The starting design is an 81-residue minibinder that lays two helices against a mostly helical patch of its target, a STAS domain-containing protein from unclassified Gammaproteobacteria.

Target sequence: MTEGKTADAADDGGGGRLVLPESLTIGEVGNYHEVLVRHLDRQSEVHIDGQALEVVDGAGMQLLLAFVKDAVSRSLPVNWIGASPRLLGSARQLGVSSAMQLDQLQNTH

Starting design: SMPDWPKEIALNLYKYAKKTLEIVKSGKDTSPAAKEALKNAATDFRKFVQYELGSFTKKERKILKKRIKKVSKEARKVLGQ

A model of the two together, with the target as the first chain:
């Protein structure tokens, strides 16, 4: 089960990196779920770049939380490359920074 | 294999709405910011369930509609509406 699949076009990172969009709200959550599912099914670890995310609502945040929880449940390491101030602030407001593994960015940002 | 993600999101939105409701209802934090957080949490929960209604079974819809009604009613009460 050690398959080192690289990203397809939906990953946008060119190296298996998941790059979050500028906007992730209720209108986009359904389609982005498909992106996340395909990424999760093809990786042996998860790399997330959240630096571009500027507009997010509760549905968007819970989608990301569910994605990270699913990765953890599959024993996939989760590595945040970066996170926008909006993403970090929203996670703090919701009390989910630790559950989303965002605490790892305290030392790199 | 990911047919459960809408249920996971709905559950977490519900949990957060209940958390914000309890904070304001108990008087632990009744600031305008806490009340706004409650309004947003209740709205996000209801809108997500409505937007993704086709993603839920009939049984799940029944449960979620009851939860939406309860959260909305209690939020309205503590917000003075």

The binder's first helix presents Trp5, Glu8, Ile9, Asn12, Leu13 and Tyr16, several of them gathered around target Gln62. Its second presents Asp44, Phe48 and Tyr51 near target Ile26, Gly58 and Ala59. All structures and binding effects here are computational predictions, with no experimental measurements. Each trial alters the reference, meaning the best binder so far.

Trial 1. Does Ile9Met+Glu52Asn retain less affinity than the reference?

Result: Yes, far less is predicted. Ile9 rests against target Gln62 and Leu63, while Glu52, on the second helix, only grazes target Gly30. The variant has no reliable placement. Flexible methionine may fit less well than branched isoleucine, but the changes cannot be separated.

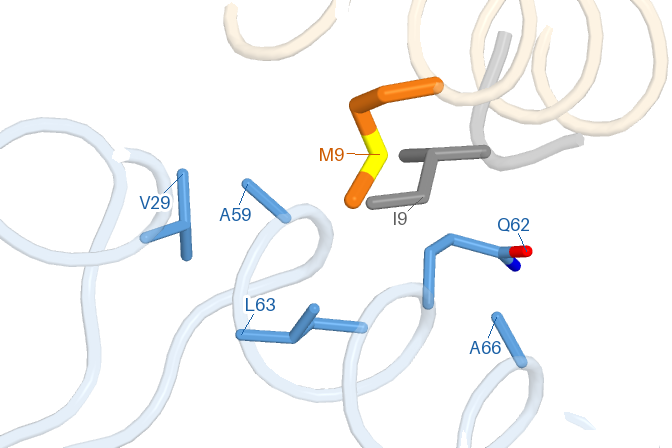
Ile9Met near target Gln62 and Leu63, with the old side chain gray, the new one orange and target residues blue. Each close-up shows one of several predicted models, with close polar atoms joined by dashes; the description keeps to bonds found in a majority of the models.

Trial 2. If the budget covers only variants that improve binding, does Asp44Asn qualify?

Result: It doesn't; predicted binding falls sharply. Asp44 hydrogen-bonds to the backbone of target Gly58, whereas asparagine hardly reaches it. Binder Leu13 also loses Gly58, though binder Pro6 gains target His33. A carboxylate probably makes the better partner for this backbone.

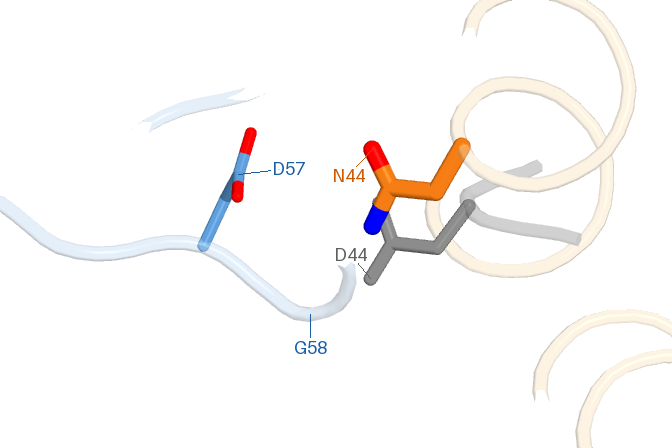
Asp44Asn beside target Asp57 and Gly58.

Trial 3. Does binding get worse or better with Met2His+Trp5Asn?

Result: Much worse, the prediction says. Met2, in the opening loop, touches target Asp70, and Trp5 covers target Val29, Gly30, His33 and Leu63. With both made polar, no dependable complex emerges, plausibly because nonpolar contact is lost.

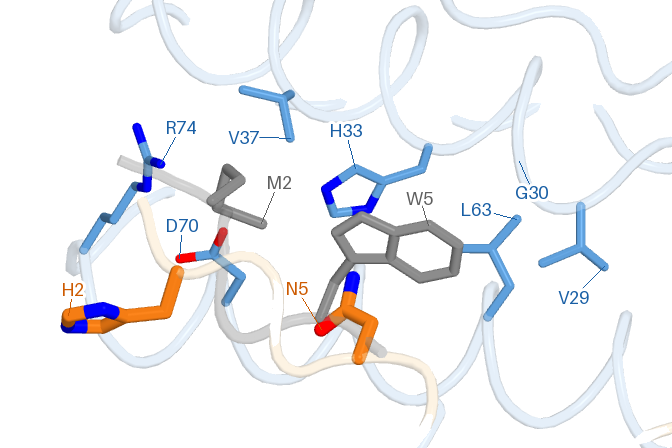
Met2His+Trp5Asn near target Val29, His33, Leu63 and Asp70.

Trial 4. Does Trp5Arg improve affinity?

Result: No, predicted affinity drops steeply. This change alone leaves the binder's position uncertain. Arginine is long, but its charged tip is probably a poor substitute for a ring over target Val29 and Leu63.

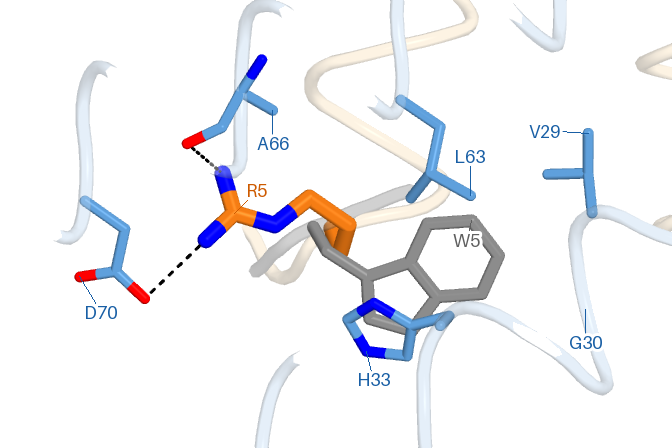
Trp5Arg near target Val29, Gly30, His33 and Leu63.

Trial 5. If Leu13Trp+Lys47Glu were the only difference from the reference, would binding stay the same?

Result: No, it is predicted to decrease greatly. Leu13 nestles against target Gly58 and Gln62, and Lys47, on the second helix, skims target Ile26. The variant finds no convincing fit. Tryptophan may crowd the site, although the charge reversal could also contribute.

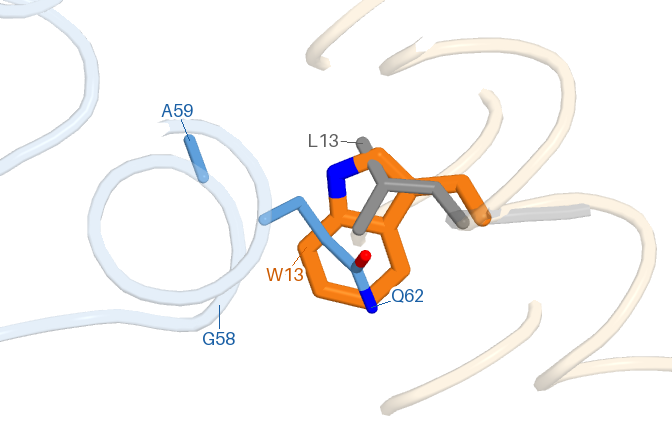
Leu13Trp near target Gly58, Ala59 and Gln62.

Trial 6. Verdict on Leu13Gln+Tyr51Leu?

Result: Strongly detrimental, as modelled. A polar amide replaces the leucine facing target Gly58 and Gln62, and the ring lying on target Ile26 and Gly27 disappears. The binder cannot be placed with confidence, so no new contacts show which change matters.

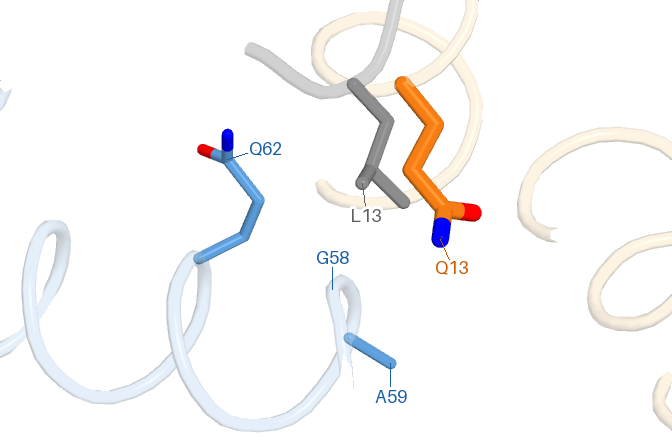
Leu13Gln near target Gly58, Ala59 and Gln62.

Trial 7. Does Tyr51Leu retain less affinity than the reference?

Result: No, it is predicted to retain about the same, and the reference stands. Leucine gives up target Gly27 but keeps Ile26, so an aliphatic side chain seems sufficient. This points to Leu13Gln as the likely problem in the previous trial.

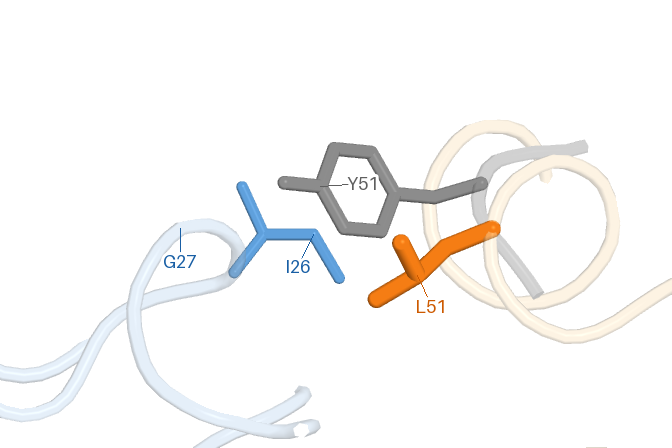
Tyr51Leu beside target Ile26 and Gly27.

Trial 8. Does Asn12Thr+Tyr16Ile qualify for a budget reserved for improvements?

Result: It doesn't; computed binding goes far down. Asn12 hydrogen-bonds to target Gln62, while Tyr16 bonds to the backbone of target Gln93 and leans on Leu94. No trustworthy arrangement remains. The replacements may lack the reach for these contacts, and both branch close to the backbone, which helices tend to disfavor.

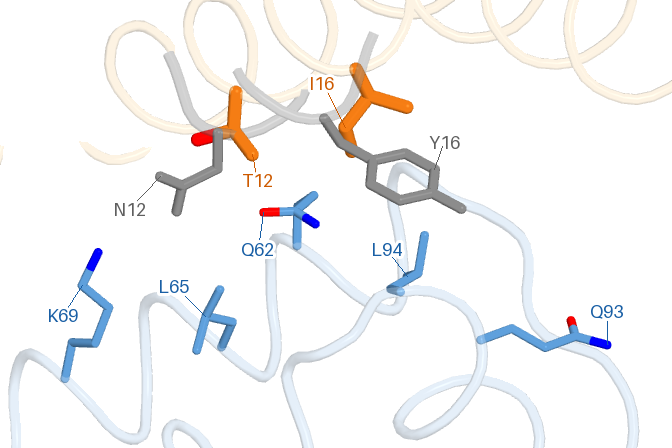
Asn12Thr+Tyr16Ile near target Gln62, Gln93 and Leu94.

Trial 9. Is binding worse or better with Trp5Ala+Ile9Ala?

Result: Much worse, according to the prediction. These side chains lie a helical turn apart and together cover target Val29, Gly30, His33, Gln62 and Leu63. The variant has no well-defined position, perhaps because two methyl groups leave too much of that surface bare.

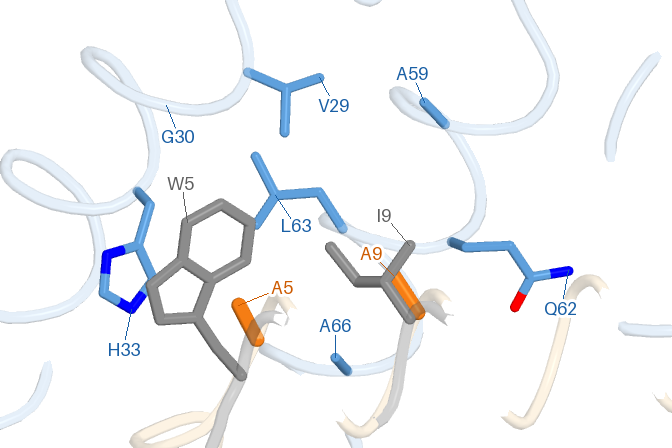
Trp5Ala+Ile9Ala laid onto the earlier design's pose, near target Val29, His33, Gln62 and Leu63.

Trial 10. Would Asn12Tyr+Tyr16Phe improve affinity?

Result: No, modelled affinity drops heavily, and the docking becomes uncertain. Phenylalanine lacks the hydroxyl that presumably bonds to target Gln93, while tyrosine puts a bulky ring where a small amide meets target Gln62. Either could be responsible.

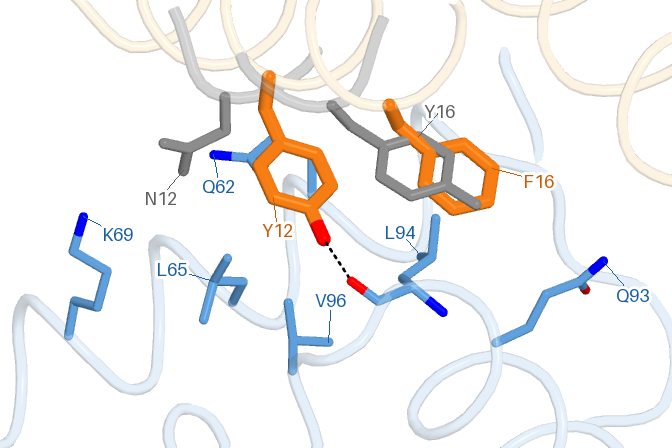
Asn12Tyr+Tyr16Phe near target Gln62, Gln93 and Leu94.

Trial 11. With Trp5Asn as the only difference, would binding remain the same?

Result: No, a large decrease is expected. Asparagine keeps none of tryptophan's contacts, and the binder shifts. Its Ile9 leaves target Gln62 and Leu63, while its Pro3 touches target Ala66 and makes a backbone hydrogen bond to His33. A hydrophobic residue at position 5 appears to help seat the first helix.

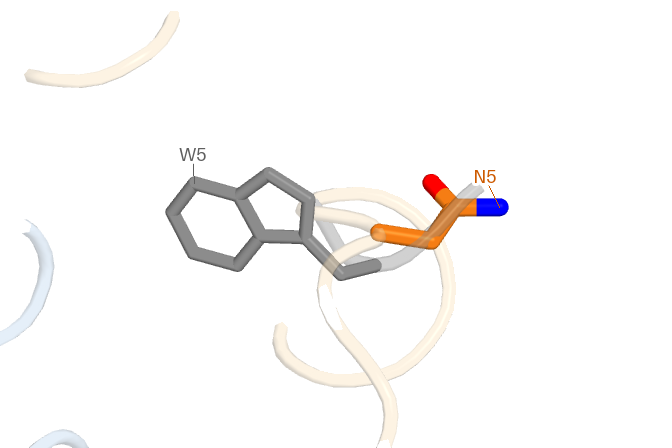
Trp5Asn, with the old binder laid onto the new pose and no target residue close enough to draw.

Trial 12. Verdict on Asn12Leu?

Result: Detrimental, by prediction. Leucine still touches target Gln62 and adds Ala66, but cannot form asparagine's hydrogen bond to Gln62. The extra nonpolar contact apparently does not make up for the amide.

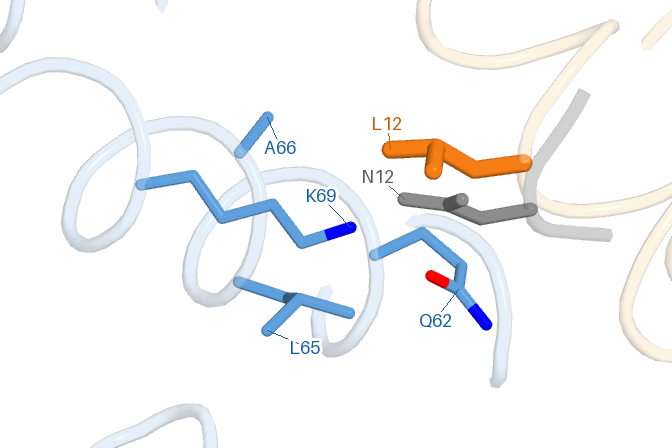
Asn12Leu near target Gln62 and Ala66.

Trial 13. Does Trp5Phe retain less affinity than the reference?

Result: No, it is predicted to hold more, and it becomes the reference. The smaller ring keeps target Val29, Gly30 and His33 but lets go of Leu63. Binder Met2 gains target Leu40, and binder Pro3 gains target Ala66 and a backbone hydrogen bond to His33. Phenylalanine may preserve the hydrophobic cover while letting the loop settle closer. The bond from binder Asn12 to target Gln62 is lost, so it seems not to be indispensable.

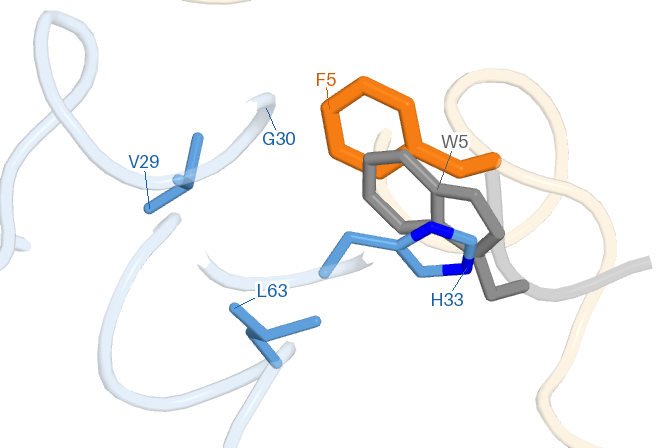
Trp5Phe near target Val29, Gly30, His33 and Leu63.

Trial 14. If only improvements are funded, does Ile9Ala+Tyr51Ile qualify?

Result: It qualifies; predicted binding goes up, and both changes join Phe5 in the reference. Ala9 keeps target Gln62 but gives up Ala59 and Leu63, and Ile51 keeps target Ile26 without Gly27. Binder Phe5 now reaches target Gln62 and Leu63, possibly using room that Ile9 has vacated. In the loop, Met2 takes over the backbone bond to target His33 from Pro3, while contacts with target Leu40 and Ala66 lapse. Neither change is tested alone, so neither can claim the gain.

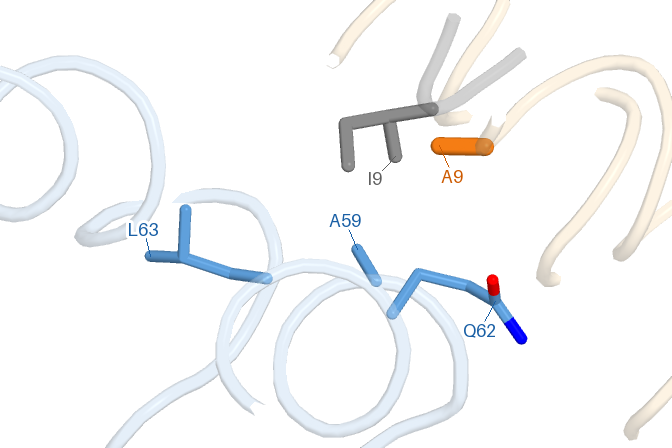
Ile9Ala near target Ala59, Gln62 and Leu63.

Trial 15. Does binding get worse or better with Thr20Asn+Asp44Asn?

Result: Far worse, as computed. Position 20, on the first helix, makes no lasting target contact before or after. Asn44 removes the like-charge pairing with target Asp57 and hydrogen-bonds to it and to the backbone of Ala59, while binder Lys47 gains target Ile26. These apparent gains come without the Gly58 bond, which may matter more.

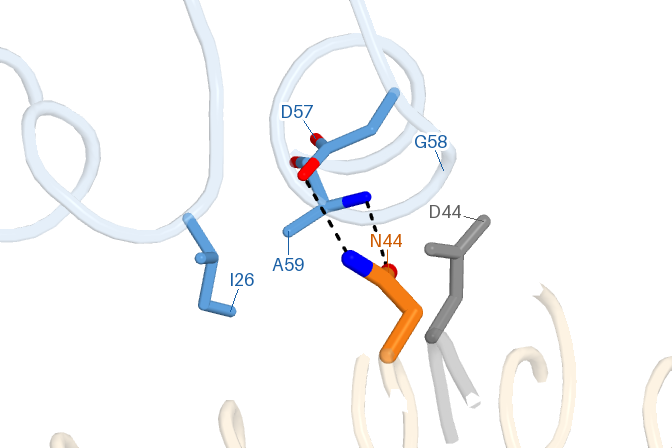
Asp44Asn near target Asp57, Gly58 and Ala59.

Trial 16. Does Pro3Lys+Asp44Asn improve affinity?

Result: No, predicted affinity drops. Pro3 only brushes target Asp70, and lysine finds no stable partner despite its opposite charge. Asn44 sits at the fringe of target Asp57 and Gly58, again without the backbone bond. The contacts do not explain why this loss is milder than the previous one.

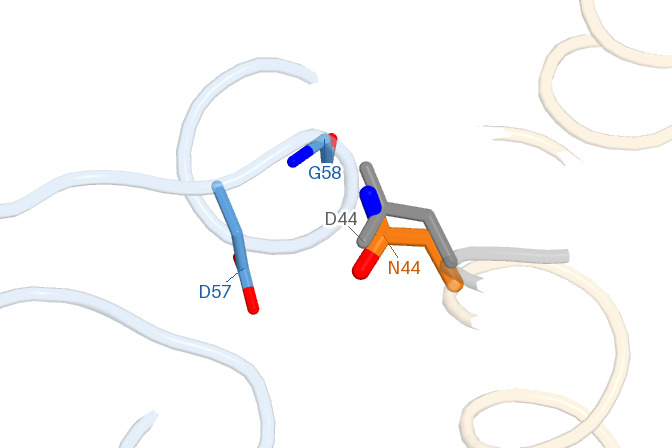
Asp44Asn beside target Asp57 and Gly58.

Trial 17. If Asp44Leu were the only difference, would binding stay the same?

Result: No, it is expected to decrease. Leucine lies against target Ile26, Asp57 and Gly58, but its side chain cannot hydrogen-bond. The added packing may repay part of that loss.

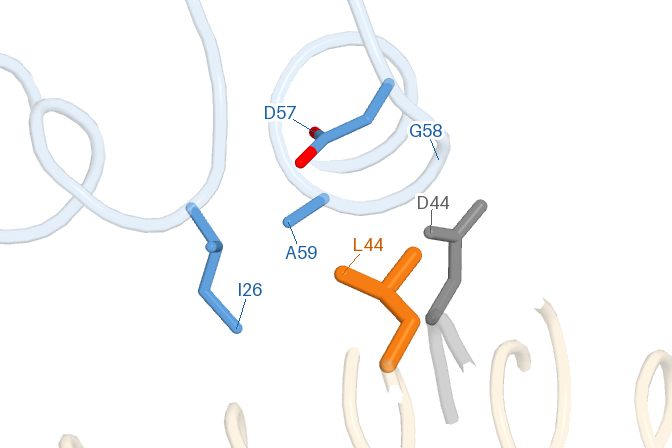
Asp44Leu near target Ile26, Asp57 and Gly58.

Trial 18. Verdict on Asp44Asn alone in the current reference?

Result: Strongly detrimental, the model indicates. Asparagine makes only glancing contact with target Asp57 and Gly58. Every replacement tried here loses the Gly58 hydrogen bond, suggesting that it outweighs any repulsion from Asp57.

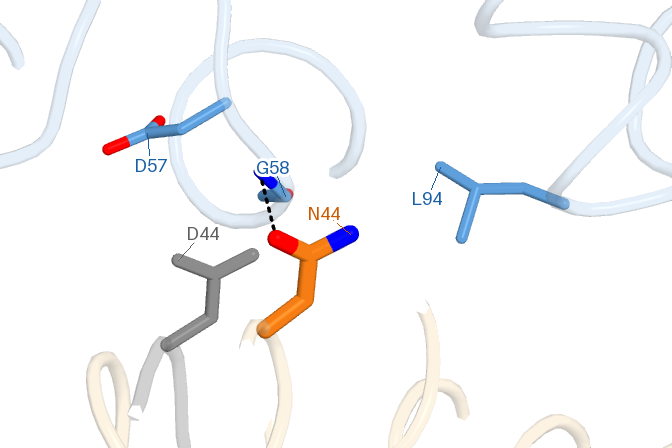
Asp44Asn near target Asp57, Gly58 and Leu94.

The best design is the one from trial 14, carrying Trp5Phe+Ile9Ala+Tyr51Ile. Its interface is modelled with confidence, and it is predicted to bind far better than the start.

Final design: SMPDFPKEAALNLYKYAKKTLEIVKSGKDTSPAAKEALKNAATDFRKFVQIELGSFTKKERKILKKRIKKVSKEARKVLGQ

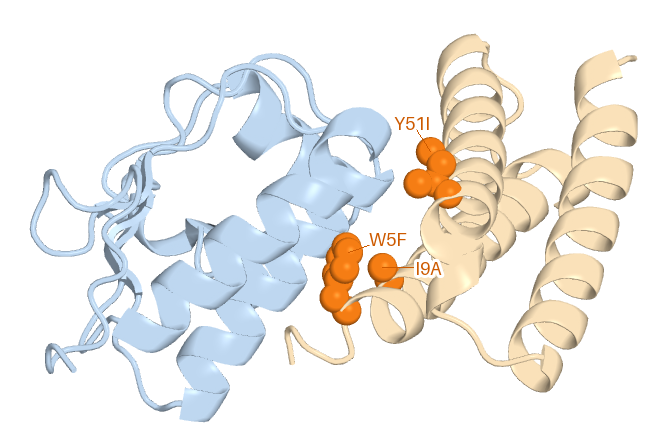
The final complex, with the target pale blue, the binder pale orange and side chains that differ from the start as orange spheres.

For this target, the predictions favor an aromatic ring at binder position 5, with phenylalanine preferred to tryptophan, covering target Val29, His33, Gln62, Leu63 and Ala66. They also favor aspartate at position 44, bonded to the backbone of target Gly58 despite the neighboring Asp57. Around target Gln62, they support the small amide of Asn12, whose hydrogen bond is present in the final model, and the medium-sized hydrophobe Leu13. Alanine at position 9 fares well alongside Phe5 and Ile51, and an aliphatic residue at 51 seems enough for target Ile26.

Other binder contacts are less well tested. In the final model, Met2 lies among target Leu36, Val37, Ala66 and Phe67, with backbone hydrogen bonds to His33 and Asp70. Tyr16 rests on target Leu94, and Phe48 on target Ile26 and Ala59.

The predictions argue against asparagine or arginine at position 5, shrinking both 5 and 9 to alanine, and replacing Asp44 merely to relieve charge repulsion. They also discourage leucine at 12 and, on the weaker evidence of paired changes, a bulky or polar residue at 13 or replacing Asn12 and Tyr16 together.